# Single-residue replacements in a minibinder against a Microcystis Fido domain-containing protein

Target sequence: MIEEPKWLSSDAVQVIQETLIARTGGTQGVLNLTLLESTVNKPKFFFQYEPESSIFKLAAAYGYGFVKNHCFCDGNKRIALATVSIFLRKNGYRLNASEAETVTFFLGLAGGLETYEEGFARLTDWIEQYAIKLED

Starting binder sequence: MLERAARLTLKLLNAARKNGKLSEKEKEELEEVFELIFMLNDMDNKETFKKLREIAEILRNIKIYLKGEMSKEEFDKIYDKMKRKLIKIIKEAQ

The site on the Fido domain-containing protein was largely helical. Target residues A12, V15, I16, T19, L20 and A22 formed a mostly nonpolar strip, bordered by acidic D11 and E18 and basic R23, R89 and K90. The binder faced it with helices 2 and 3. All structures and outcomes described here were computed rather than measured.

## Round 1: L59W

Replacement L59W, in helix 3, lowered predicted affinity relative to the starting design. The leucine had only grazed target A22, and with tryptophan the complex could not be modelled reliably. The large indole ring may have been hard to accommodate at this edge, although so marginal a contact left the cause unclear. L59 was retained.

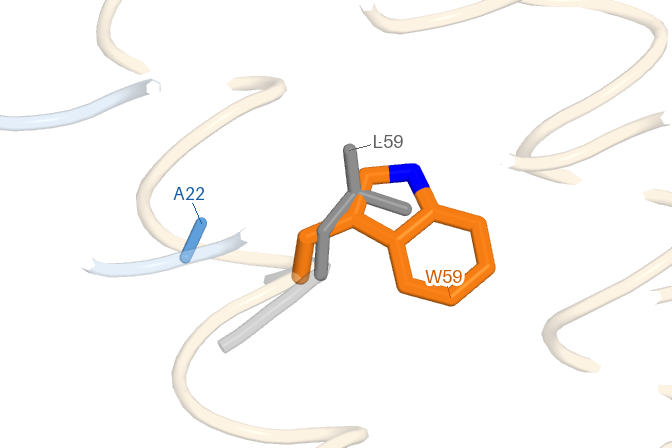
Binder replacement L59W beside target A22, with the old side chain in gray, the new one in orange and the target residue in blue. Here and below, any dashes link polar atoms that lie close in one sampled model; the discussion ignores those that don't recur across predictions.

## Round 2: R53M

The next replacement, R53M in helix 3, severely hurt predicted binding. The arginine had hydrogen-bonded to target Q14, lain against Q14, V15 and E18, and formed a salt bridge with E18. The variant had no dependable placement on the target. Methionine is long and flexible but lacks the charge and hydrogen-bond donors, which probably accounted for the loss. R53 was kept.

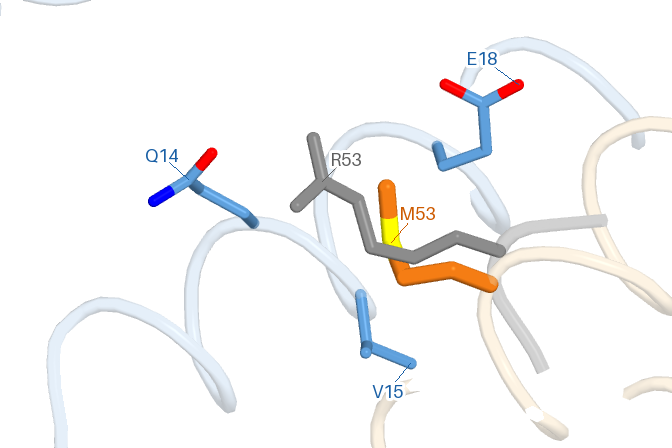
Binder replacement R53M with target Q14, V15 and E18.

## Round 3: E35K

Our calculations indicated that E35K, in helix 2, disfavored complex formation. The glutamate had formed a salt bridge with target R23, whereas the lysine variant's binding mode was uncertain. Reversing the charge presumably turned an attraction to R23 into a repulsion, and the replacement was not carried forward.

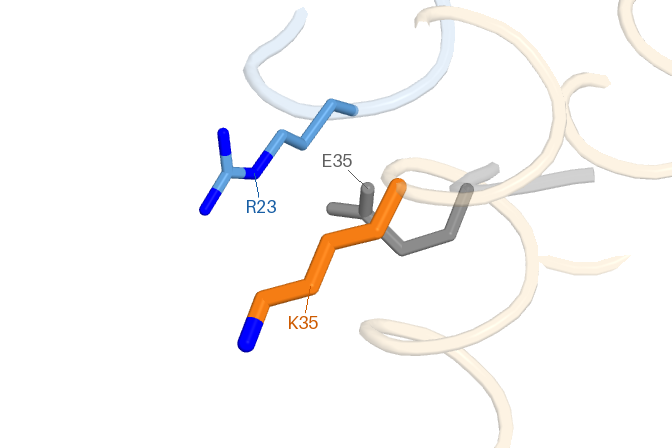
Binder replacement E35K with target R23.

## Round 4: F38Y

The sequence containing F38Y was predicted to bind more loosely than the starting design. This helix 2 phenylalanine had rested on target T19 and L20, and no trustworthy complex emerged with tyrosine. Burying a hydroxyl without a hydrogen-bond partner is costly, which may have been the difficulty on this largely nonpolar patch. F38 stayed.

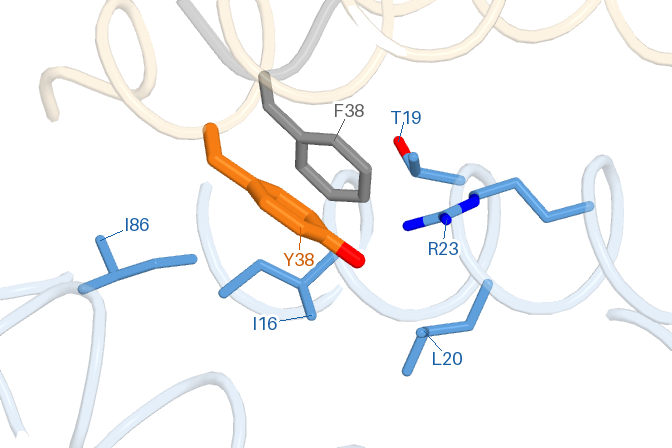
Binder replacement F38Y with target I16, T19, L20, R23 and I86.

## Round 5: R60I

The R60I variant showed much poorer predicted binding and was set aside. The arginine, in helix 3, had leaned against target A22, but the isoleucine variant could not be positioned with confidence. A shorter, branched, uncharged side chain may have lacked the necessary reach or polarity, though the A22 contact alone did not explain so large an effect.

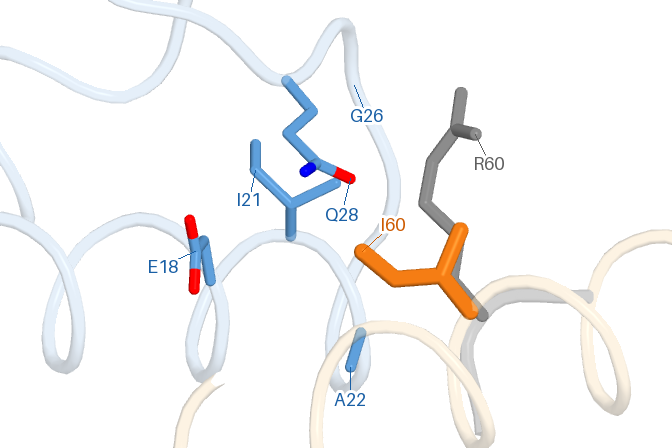
Binder replacement R60I with target E18, I21, A22, G26 and Q28.

## Round 6: A56G

Computed affinity following A56G decreased sharply, with the starting design still the reference. The alanine, in helix 3, had sat against target E18, and the glycine variant gave no well-defined complex. Glycine removes the methyl group and tends to destabilize helices, so either effect could have contributed. A56 was retained.

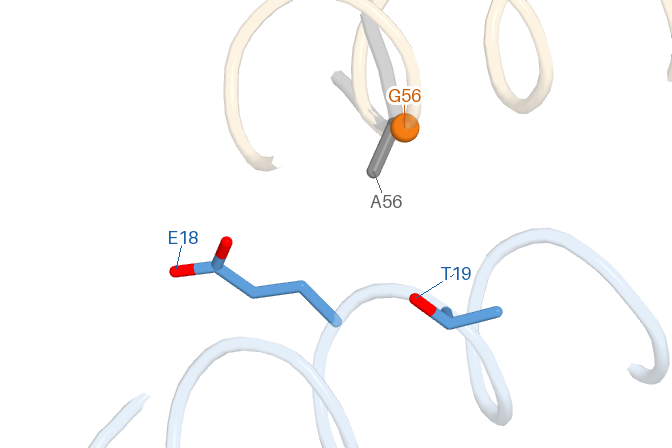
Binder replacement A56G with target E18 and T19.

## Round 7: R60D

Replacement R60D greatly lowered predicted affinity, leaving the starting sequence as the best design so far. Where arginine had reached target A22, aspartate left the bound arrangement unresolved. Both aspartate and isoleucine removed a long, positively charged side chain from helix 3, suggesting that length, charge or both mattered here.

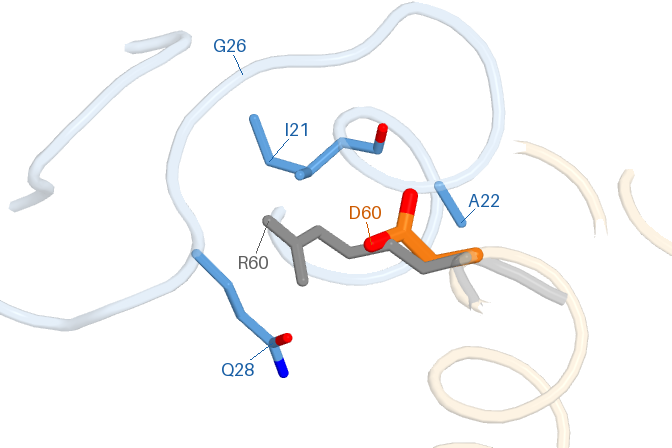
Binder replacement R60D, with the variant laid onto the earlier design's pose, beside target I21, A22, G26 and Q28.

## Round 8: F49L

Nearer the start of helix 3, F49L greatly helped predicted binding. Leucine covered target D11, A12 and V15, as phenylalanine had. Elsewhere, the backbone of binder F38 gained a hydrogen bond to target R89 and binder R53 gained a salt bridge with target D11, while binder N41 and L52 lost their packing against target V15. The smaller side chain may have let the helices settle more favorably on the site. F49L was carried forward.

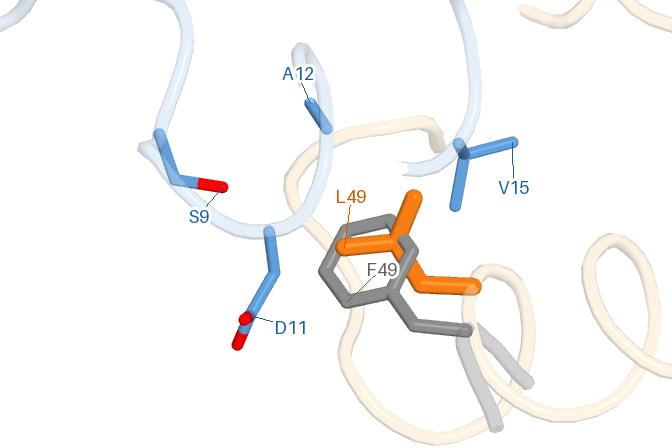
Binder replacement F49L with target S9, D11, A12 and V15.

## Round 9: K63R

Our calculations indicated that K63R, in helix 3, disfavored complex formation relative to the F49L design. Lysine had hydrogen-bonded to the backbone of target R23. Arginine kept that bond, also bonded to the T24 backbone and lay against T24 and G25.

Binder N41 and L52 regained contact with target V15. However, binder E35 lost its salt bridge with target R23, and binder F38 lost its packing against target L20 and its backbone bond to target R89. The local gains apparently came at the expense of helix 2, and K63 was kept.

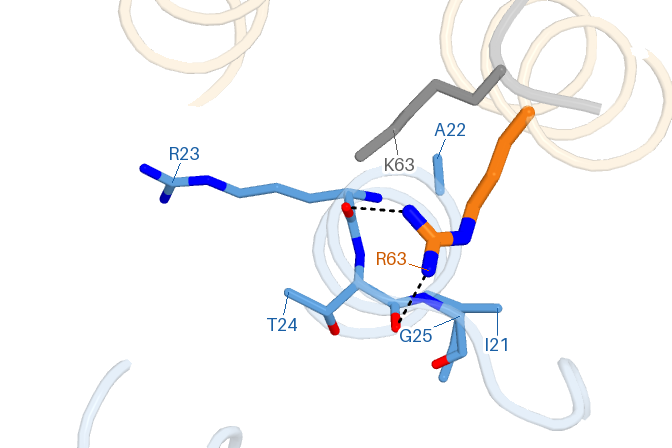
Binder replacement K63R with target I21, A22, R23, T24 and G25.

## Round 10: M39L

The sequence containing M39L, in helix 2, was predicted to bind more loosely than the best design so far. Methionine had merely brushed target R89, whereas leucine packed against it. The contacts did not explain why this closer approach was unfavorable. M39 was retained.

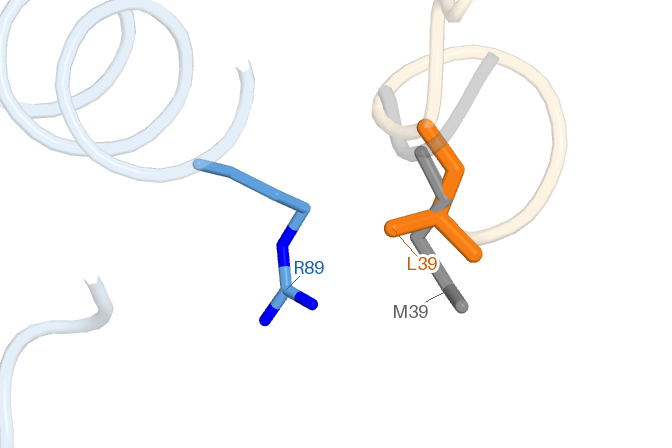
Binder replacement M39L with target R89.

## Round 11: N41V

The N41V variant showed better predicted binding than the F49L design. In that design, the helix 2 asparagine had made only glancing contact with target K90, whereas valine nestled against target A12, V15 and I16. Binder L52 and K63 gained packing against target V15 and T24, respectively, although the salt bridges from binder E35 to target R23 and from binder R53 to target D11 were lost. Covering the nonpolar strip with a compact hydrophobic group probably outweighed those losses. N41V was carried forward with F49L.

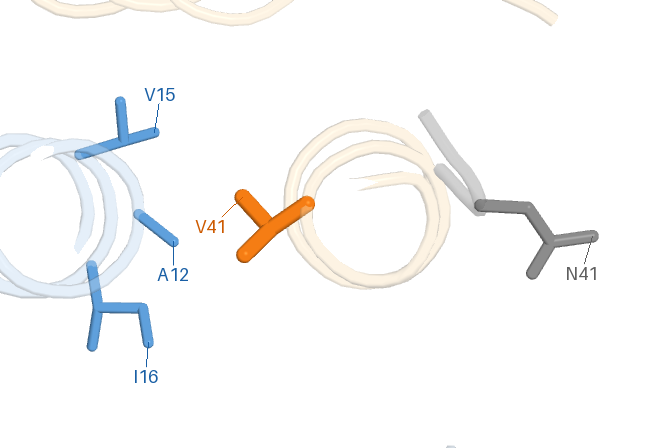
Binder replacement N41V, with the old binder laid onto the new pose, beside target A12, V15 and I16.

## Round 12: A56T

Computed affinity following A56T was roughly maintained relative to the best design so far. Threonine preserved alanine's contact with target E18 and also reached T19, while binder K63 lost its packing against target T24. Together with the glycine result, this suggested that the position needed a small side chain but gained little from extra bulk. Alanine stayed.

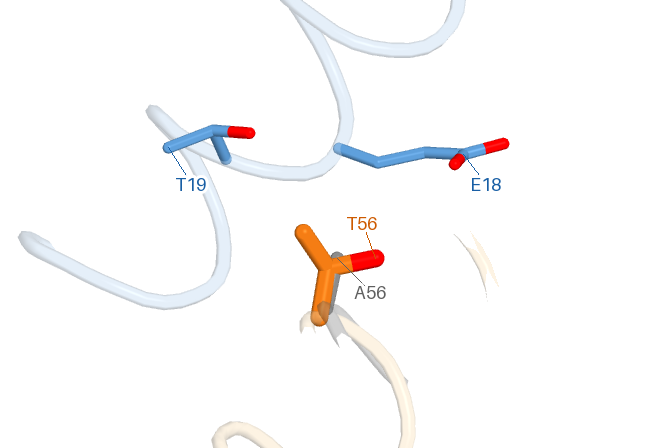
Binder replacement A56T with target E18 and T19.

## Round 13: F34M

Replacement F34M, in helix 2, lowered predicted affinity and was not kept. Phenylalanine had spanned target T19, A22 and R23, and methionine exchanged the A22 contact for L20. Binder F38 gained contact with target I86, and binder R60 and K67 formed hydrogen bonds to the backbones of target G26 and T24, respectively. Binder K63 lost its bond to the target R23 backbone. Despite the added contacts, a flexible chain seemed a poorer fit here than a broad, rigid ring.

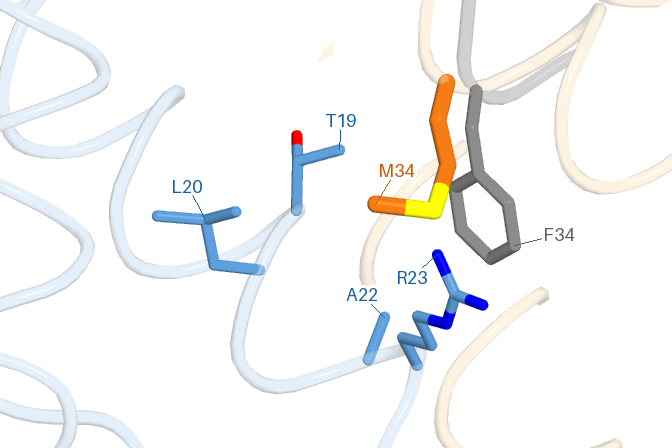
Binder replacement F34M with target T19, L20, A22 and R23.

## Round 14: R53Q

Back in helix 3, R53Q severely hurt predicted binding. Arginine had hydrogen-bonded to target Q14, packed against V15 and E18, and paired with the charge of E18. Glutamine engaged only E18, through packing and a hydrogen bond. Binder L52 and K63 also lost their packing against target V15 and T24. As with methionine, a neutral side chain apparently could not substitute for arginine's charge and reach. R53 was retained.

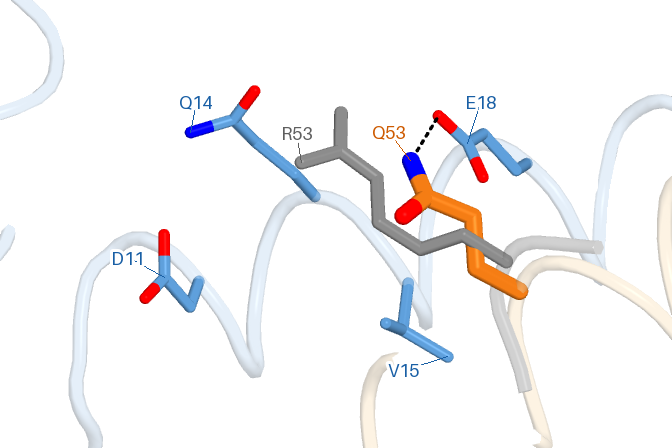
Binder replacement R53Q with target D11, Q14, V15 and E18.

## Round 15: K63E

Our calculations indicated that K63E strongly disfavored complex formation. Lysine had donated a hydrogen bond to the target R23 backbone and rested against T24, but the glycine-flanked site yielded no reliable complex with the glutamate variant. The target helix ends here, and exposed backbone carbonyls at such ends generally suit a positive donor, so a carboxylate was probably repelled. K63 stayed.

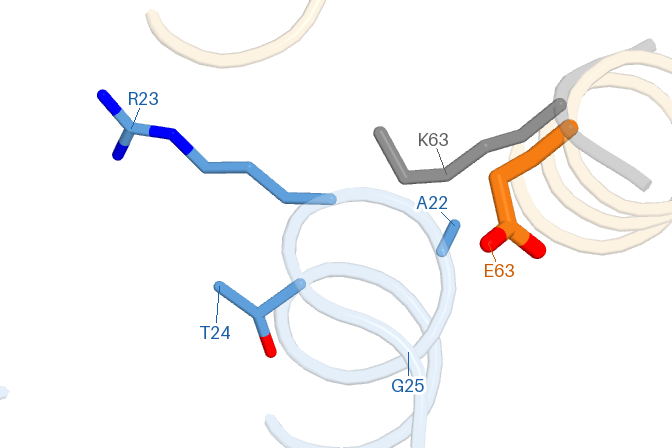
Binder replacement K63E with target A22, R23, T24 and G25.

## Round 16: D42E

The sequence containing D42E, in helix 2, was predicted to bind more tightly than the best design so far. Glutamate preserved aspartate's salt bridge with target R89, along with the backbone hydrogen bond to K90 and the packing against it. It added packing against target I86 and R89, while binder F38 lost its backbone bond to R89. The extra methylene likely improved the fit without sacrificing the charge pairing. D42E was kept.

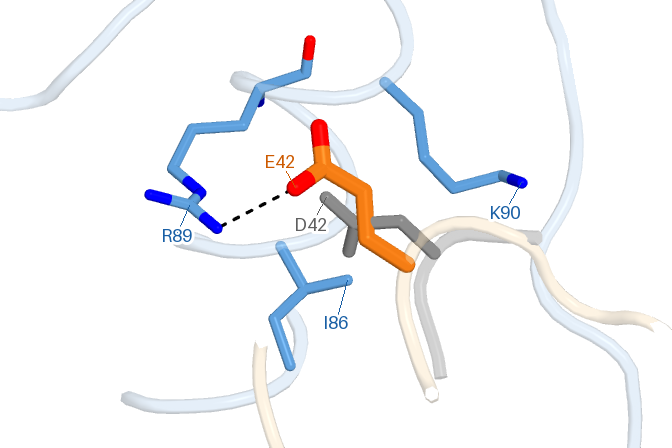
Binder replacement D42E with target I86, R89 and K90.

## N41V, D42E and F49L together

The best design overall carried N41V, D42E and F49L. Its predicted binding was far better than that of the starting design, and its interface was modelled with confidence.

Final binder sequence: MLERAARLTLKLLNAARKNGKLSEKEKEELEEVFELIFMLVEMDNKETLKKLREIAEILRNIKIYLKGEMSKEEFDKIYDKMKRKLIKIIKEAQ

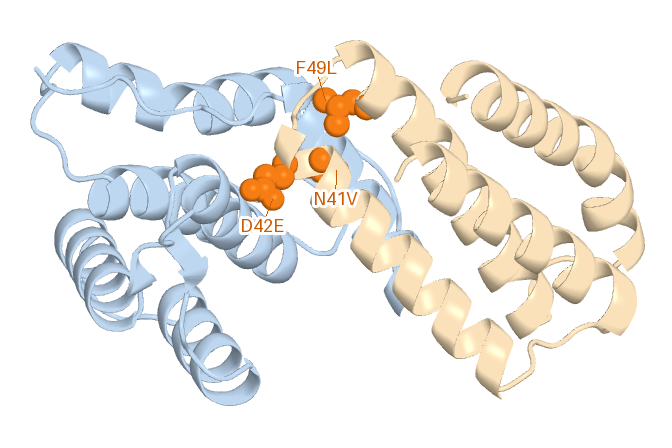
The whole final complex, with the target in pale blue, the binder in pale orange and the side chains changed by N41V, D42E and F49L as orange spheres.

## What the predictions favored

Along the target's nonpolar strip, the predictions favored hydrophobic side chains of suitable size: valine at binder position 41 and leucine at 49 over target A12 and V15, and phenylalanines at 34 and 38 around target T19. Binder I37 and L52 also packed on the strip but were not varied. Alanine or threonine suited position 56.

Around the strip, they favored complementary charged residues. Binder R53 paired with target E18, binder E42 with target R89, and binder E31, which was not varied, with target R23. Arginine was preferred at binder position 60, and lysine at 63 beside the end of the target helix.

The predictions argued against neutral residues at binder position 53, isoleucine at 60, charge reversal at 35, 60 or 63, and glycine at 56. They also disfavored methionine at 34, tyrosine at 38, leucine at 39, tryptophan at 59 and arginine at 63. Several of these added contacts, so the fit and chemistry of each side chain appeared to be a better guide to predicted affinity than added contact alone.